The target is a MarR family transcriptional regulator from Nocardioides. The site addressed here is a long loop and the helices around it.

Target sequence: MTSDTAPPPAGGGDGWAALPGGDPDAVRHADVADHVAAIARELLGRHFPHDAVPLTANEVAVLRFVHRHPGATSGQAAAATGLQRSNLSTTLRALERQGLIERTHGEDARTVRLHATDRAEASTRAVRRQWSGLVAQALAEADVAEEDLATTLRVLAALEDGLRP

Starting minibinder, 90 residues: MSEEEVAYEMIKQLAEYHMKEGLGNNPEDVMQDLRAQMYRGMFEEVEENGIKMSEEEFKEEFFKIFDEHKDEFMEKFEEVAKELEEEEEQ

Predicted complex (target, then binder):
Amino acid sequence: MTSDTAPPPAGGGDGWAALPGGDPDAVRHADVADHVAAIARELLGRHFPHDAVPLTANEVAVLRFVHRHPGATSGQAAAATGLQRSNLSTTLRALERQGLIERTHGEDARTVRLHATDRAEASTRAVRRQWSGLVAQALAEADVAEEDLATTLRVLAALEDGLRP
Amino acid sequence: MSEEEVAYEMIKQLAEYHMKEGLGNNPEDVMQDLRAQMYRGMFEEVEENGIKMSEEEFKEEFFKIFDEHKDEFMEKFEEVAKELEEEEEQ
Repeated sequence: MTSDTAPPPAGGGDGWAALPGGDPDAVRHADVADHVAAIARELLGRHFPHDAVPLTANEVAVLRFVHRHPGATSGQAAAATGLQRSNLSTTLRALERQGLIERTHGEDARTVRLHATDRAEASTRAVRRQWSGLVAQALAEADVAEEDLATTLRVLAALEDGLRP
Repeated sequence: MSEEEVAYEMIKQLAEYHMKEGLGNNPEDVMQDLRAQMYRGMFEEVEENGIKMSEEEFKEEFFKIFDEHKDEFMEKFEEVAKELEEEEEQ
């Protein structure tokens, strides 16, 4: 039995479900975006993993980049995340102060390279473990086939890659 | 300063930061940033007052407090952000 919740207010002349031209692919693309946003809101809101170190949105973006690209420079992090230099500098200092990244000198002594620390690795594993359990529980009740999950992973990865700055 | 007063001061500082940096008031980003800043500030208070508590123990207490009050914190953020926008328009 679903709980009693108020539906979203109907927008006057709302074209949400009826995009220009009646293109069914355009509607499905919009639906994908809507679902992704709603899921993110749940994961970062009421399902936020309590074993994680809470980080700002900028800190998460930068740490995720550094975690995936050990030894990257700050310029590479700026380009990948789209952050302005001042925001990136503040974010890197906060991550370093928290023990989540460290800096090393590259081949050129003037080049500073970024690495995720063991503390960052542990926090990332905690987040992934908790969200993995949440997703498994949600899908078990929805009777989702395994091949549908595999297809979903491919589609979401492709979408994320295509949206990268 | 009481725990509630510390939290509201952090809310004001966060709203000022978001306005200055052009980050906007997207609720998901605000909640994420607020949670992180409050976690950091409250842990600092624990250390400054000499309270012996592991980080794991602190996380449990922090999330209990944060989850109980998060809607109140978000409402206050919206109020402060609106005030700052009105001041800038003058």

The binder's second helix lies along the target's Pro54 to Ala57, while its third helix meets the loop around the target's Phe48 and His50. All structures and outcomes here are computed predictions, untested by experiment.

## Variant 1: position 29

The modeled complex suggests that swapping the binder's aspartate 29 to glutamate tightens binding. In helix 2, the aspartate only grazes the target's Ala57, whereas the longer glutamate rests against it. The binder's Tyr17 also gains a hydrogen bond to the target's Asn58. This variant becomes the working design, the base for further swaps.

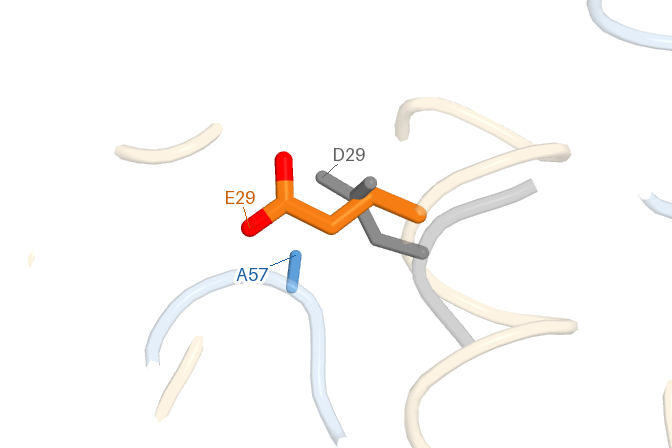
Aspartate 29 to glutamate, with the old side chain gray, the new one orange and the target's Ala57 blue. Here and below, any dashes link polar atoms that lie close in one sampled model; the discussion ignores those that don't recur across predictions.

## Variant 2: positions 32 and 70

Applied to the working design, glutamine 32 to tryptophan with lysine 70 to glutamate disfavors predicted binding. In helix 2, the tryptophan reaches the target's Leu44 but abandons Thr56 and Ala57. In helix 3, position 70 loses its faint contact with the target's Gly45 and Arg46. Either swap could be responsible, and neither is kept.

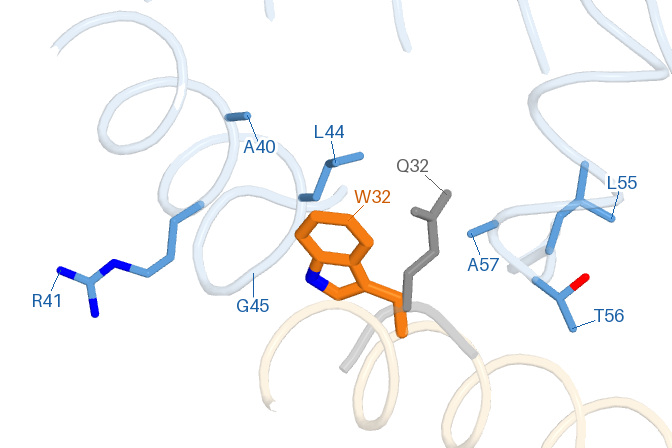
Glutamine 32 to tryptophan, near the target's Leu44, Thr56 and Ala57.

## Variant 3: position 63

Phenylalanine 63 to leucine deserves a look, because it impairs predicted binding. From helix 3, the ring lies against the target's Phe48, His50 and Pro54. Leucine loses the proline, as does the binder's Arg35, suggesting that the smaller side chain fills this loop less well.

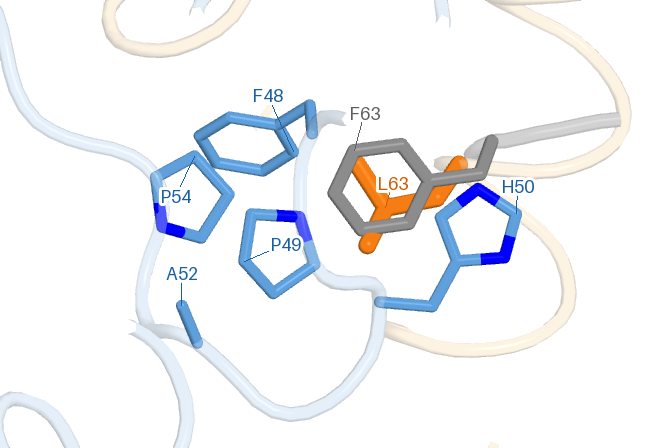
Phenylalanine 63 to leucine, with the target's Phe48, His50 and Pro54.

## Variant 4: positions 32 and 55

For glutamine 32 to methionine with glutamate 55 to serine, the predicted binding verdict is an improvement. Methionine keeps the target's Ala57 and trades Thr56 for Leu44 and Val60, nonpolar partners suited to a flexible, hydrophobic chain. Position 55, in helix 3, loses its salt bridge to the target's Arg119. Elsewhere, the binder's Glu28 settles against the target's Ala40 and Leu44, and the binder's Tyr17 hydrogen-bonds to the target's Asn87. Methionine's contribution is plausible but not isolated, and both swaps enter the working design.

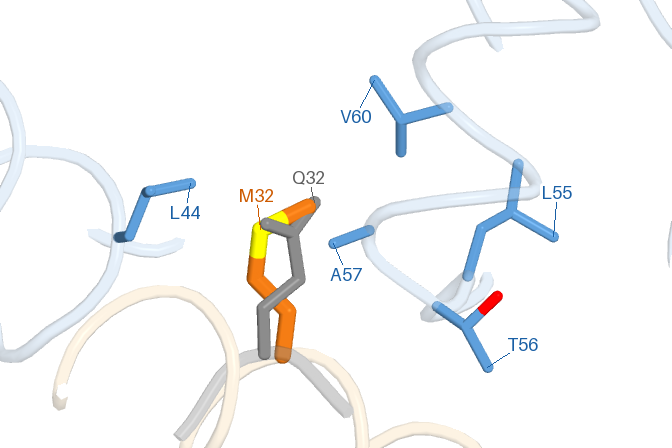
Glutamine 32 to methionine, with the target's Leu44, Ala57 and Val60.

## Variant 5: positions 32 and 36

Modeling suggests that methionine 32 to isoleucine with alanine 36 to serine greatly loosens binding. No reliable complex emerges. In the working design, Ala36 of helix 2 nestles against the target's Pro54, Leu55 and Thr56. A hydroxyl may fit poorly there, or branched isoleucine may lack methionine's reach.

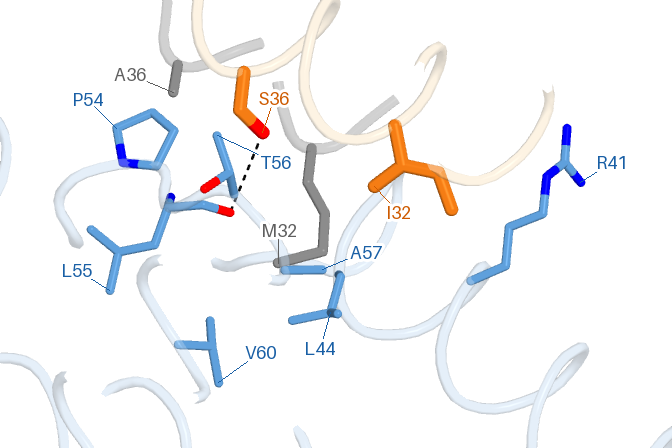
Methionine 32 to isoleucine and alanine 36 to serine, with the target's Leu44, Pro54 and Val60.

## Variant 6: position 59

In the working design, lysine 59 to phenylalanine strongly disfavors predicted binding. The lysine, in helix 3, leans on the target's Asp51 and donates a hydrogen bond to its backbone. Phenylalanine cannot make that bond and only brushes the target's Pro54, apparently offering little in exchange.

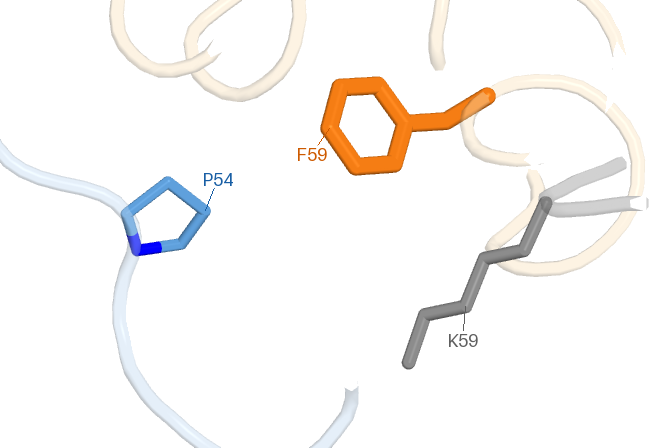
Lysine 59 to phenylalanine near the target's Pro54, with the old binder laid onto the new pose.

## Variant 7: position 35

Arginine 35 to glutamate merits attention, because it severely impairs predicted binding. From helix 2, arginine hydrogen-bonds to the backbone of the target's Leu44 and lies across Phe48 and Pro54. Glutamate is shorter and cannot donate that bond, a possible explanation, although the variant yields no dependable structure to inspect.

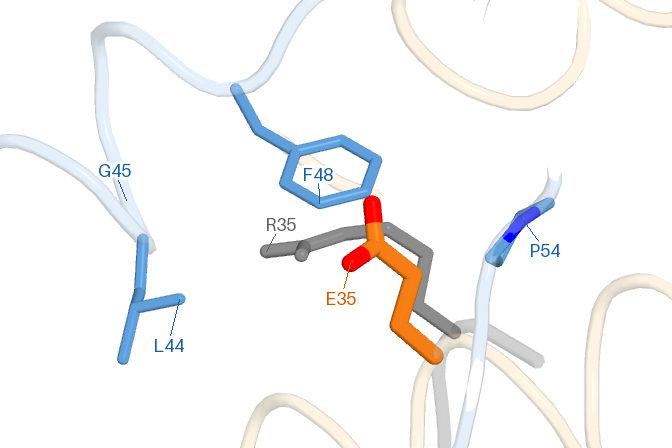
Arginine 35 to glutamate, with the target's Leu44, Phe48 and Pro54.

## Variant 8: position 21

For glutamate 21 to methionine, the verdict is weaker predicted binding. The glutamate, in helix 1, touches and hydrogen-bonds to the target's Asn87. Methionine finds no lasting partner, and the binder's Tyr17 loses its own bond to that asparagine, suggesting that this polar attachment is useful.

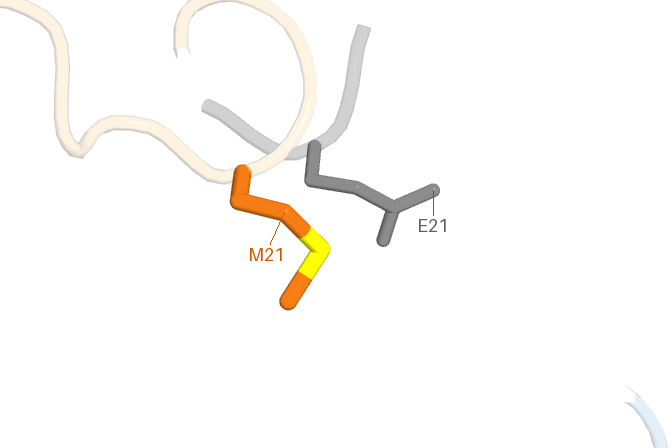
Glutamate 21 to methionine, with the old binder laid onto the new pose and no target residue near enough to draw.

## Variant 9: position 28

The modeled complex suggests that glutamate 28 to isoleucine tightens binding. Both side chains reach from helix 2 to the target's Ala40, Arg41 and Leu44, so the contacts alone do not explain the gain. Isoleucine probably suits the alanine, leucine and arginine's hydrocarbon stem better than a charged group that is costly to shield from water. The swap joins the working design.

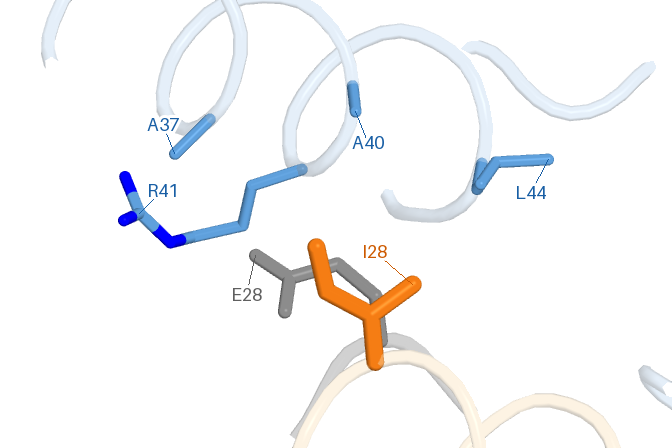
Glutamate 28 to isoleucine, with the target's Ala40, Arg41 and Leu44.

## Variant 10: positions 37 and 60

Applied together, glutamine 37 to phenylalanine and glutamate 60 to lysine strongly disfavor predicted binding. The ring, in helix 2, firms up contact with the target's Thr56, while position 60 in helix 3 has no stable partner either way. The binder's Met74 and Glu78 pick up the target's Arg41, but the binder's Glu21 and Lys59 lose their hydrogen bonds to the target's Ser86 and Asp51. New contacts apparently need not repay lost ones.

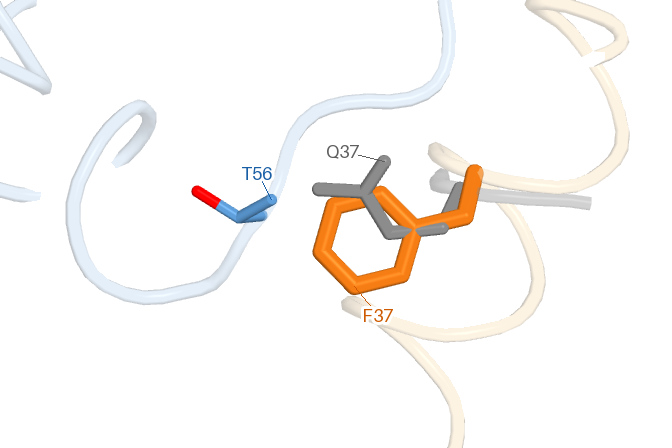
Glutamine 37 to phenylalanine, beside the target's Thr56.

## Variant 11: positions 21 and 59

Glutamate 21 to leucine with lysine 59 to phenylalanine is instructive, because the pair impairs predicted binding. Leucine keeps touching the target's Asn87, bonding to it through the binder's backbone, but loses Ser86. Phenylalanine leaves the target's Asp51 for Phe48, His50 and Pro54, while the binder's Phe63 loses Phe48 and His50. The binder's rings may compete for the same surface.

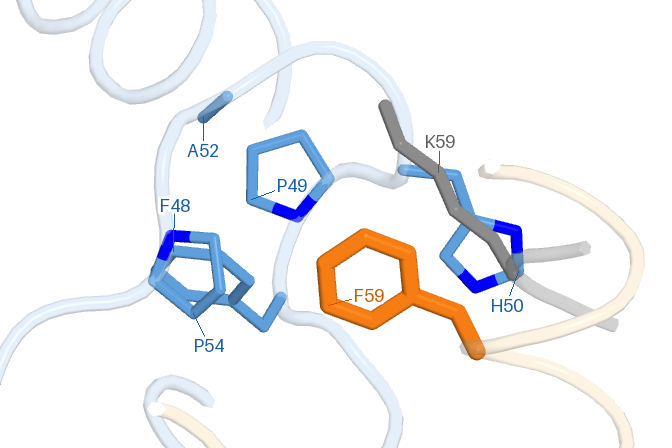
Lysine 59 to phenylalanine near the target's Phe48, His50 and Pro54, with the old binder laid onto the new pose.

## Variant 12: position 59

For lysine 59 to phenylalanine alone, now in a binder carrying Ile28, the verdict is weaker predicted binding. The ring again meets the target's Phe48, His50 and Pro54, perhaps explaining a smaller setback than in variant 6. That packing seems not to offset the lost hydrogen bonds to the target's Asp51 and Ser86.

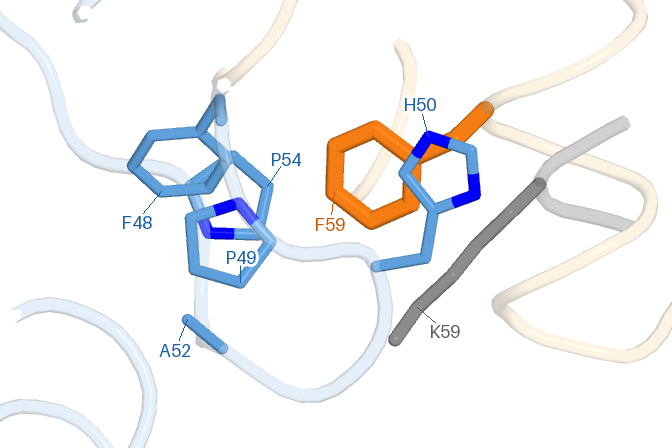
Lysine 59 to phenylalanine by the target's Phe48, His50 and Pro54, with the old binder superposed on the new pose.

## Variant 13: position 63

The modeled complex suggests that phenylalanine 63 to methionine greatly loosens binding. Methionine loses the target's Phe48 and His50 and merely skims Pro54, and the binder's Glu21 and Lys59 lose their hydrogen bonds. Together with the leucine result, this implies that the ring's shape matters beyond its hydrophobicity.

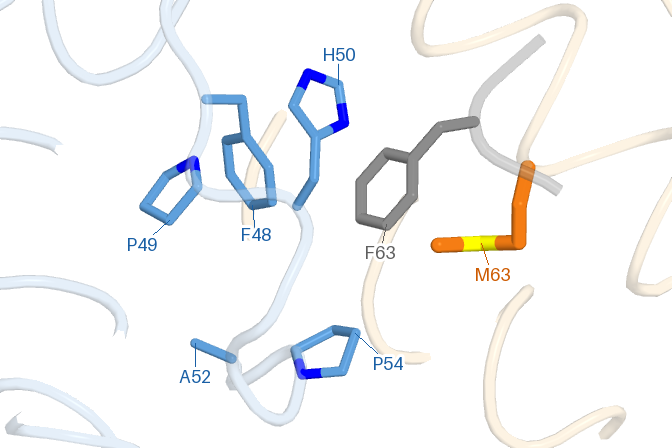
Phenylalanine 63 to methionine, with the target's Phe48, His50 and Pro54.

## Variant 14: positions 23 and 35

Applied to the working design, leucine 23 to serine with arginine 35 to glutamate strongly disfavors predicted binding. Position 23, in a loop, loses its light touch on the target's Asn58 and Asn87. Glutamate retains the target's Pro54 but neither Phe48 nor the bond to Leu44. This agrees with variant 7, though serine may contribute.

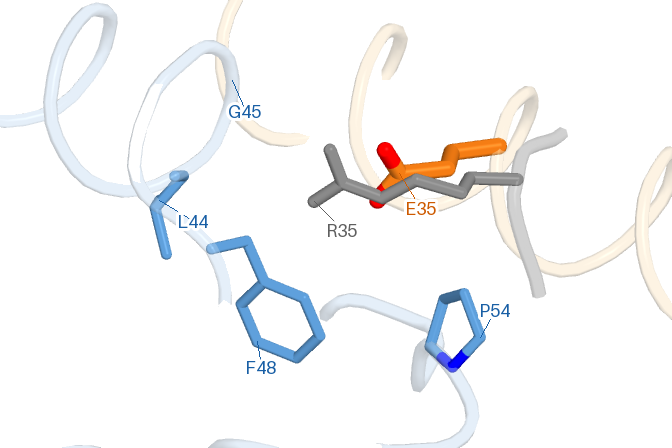
Arginine 35 to glutamate, beside the target's Leu44, Phe48 and Pro54.

## Variant 15: position 8

Tyrosine 8 to methionine is worth examining, because it severely impairs predicted binding. Neither side chain, in helix 1, steadily touches the target, so direct contacts offer no explanation. The binder's Glu21 and Arg35 lose the target's Ser86 and Pro54, respectively, so tyrosine may support the binder's own fold.

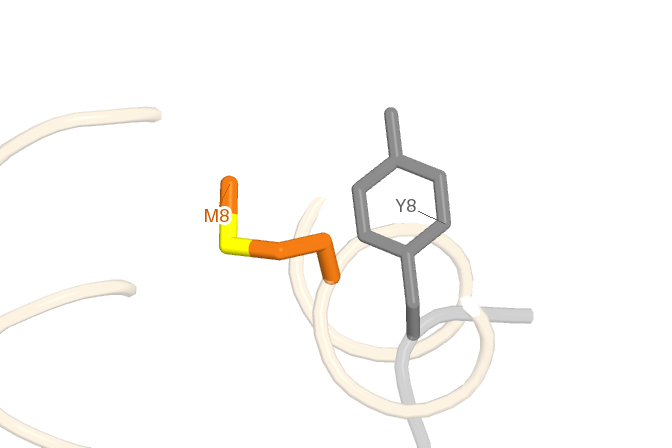
Tyrosine 8 to methionine, with no target residue near enough to draw.

## Variant 16: position 23

For leucine 23 to glutamine, the verdict is much weaker predicted binding. The slight contact with the target's Asn58 and Asn87 disappears, and the binder's Glu21 lets go of the target's Ser86 and Asn87. Leucine may hold its loop in shape in a way that polar replacements cannot.

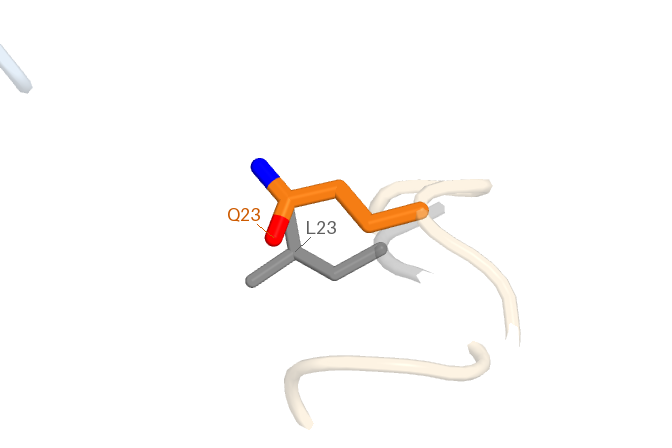
Leucine 23 to glutamine, with the old binder laid onto the new pose and no target residue in range.

## Variant 17: positions 33 and 36

Modeling suggests that aspartate 33 to glutamine with alanine 36 to tyrosine greatly loosens binding. The binder cannot be placed with confidence. In helix 2, the aspartate touches the target's Thr56 and hydrogen-bonds to the backbone of Ala57. Glutamine may disturb that geometry, or tyrosine may overfill alanine's space.

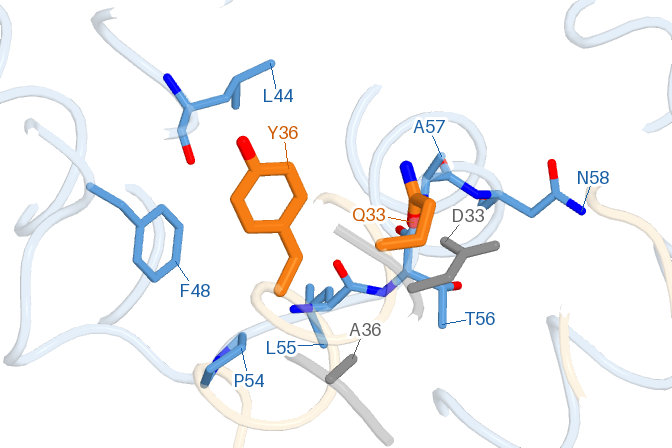
Aspartate 33 to glutamine and alanine 36 to tyrosine near the target's Pro54 to Asn58, with the variant laid onto the earlier pose.

The best design is variant 9, which carries Ile28, Glu29, Met32 and Ser55. It is predicted to bind far better than the starting design, with a confidently modeled interface.

Final sequence: MSEEEVAYEMIKQLAEYHMKEGLGNNPIEVMMDLRAQMYRGMFEEVEENGIKMSSEEFKEEFFKIFDEHKDEFMEKFEEVAKELEEEEEQ

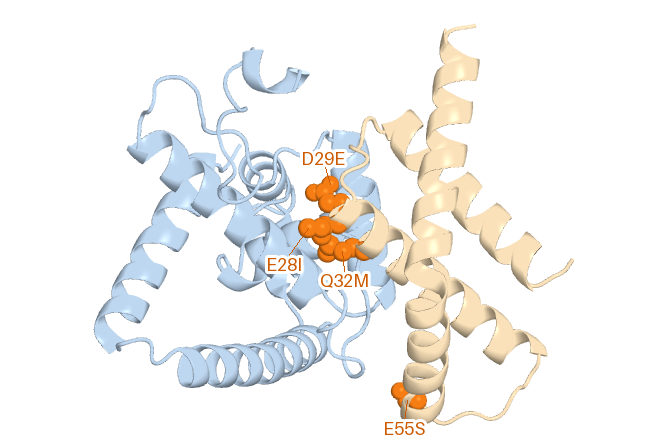
The final complex, with the target pale blue, the binder pale orange and the changed side chains as orange spheres.

The predictions favor a binder whose second helix presents hydrophobic side chains, Ile28 and Met32, around the target's Leu44, with the binder's Glu29 reaching the target's Ala57. Along the target's loop, they favor the binder's long hydrogen-bond donors Arg35 and Lys59 and its aromatic Phe63. Keeping the binder's small Ala36 and hydrogen-bonding Asp33 also looks prudent, although these change only in paired swaps. Near the target's Ser86 and Asn87, they favor the binder's polar Glu21.

In the binder, the predictions argue against an acid at 35, phenylalanine at 59, leucine or methionine at 63 and, less certainly, bulky rings at 32 or 36. They also favor preserving Tyr8 and Leu23, since a residue with little target contact is not necessarily free to change.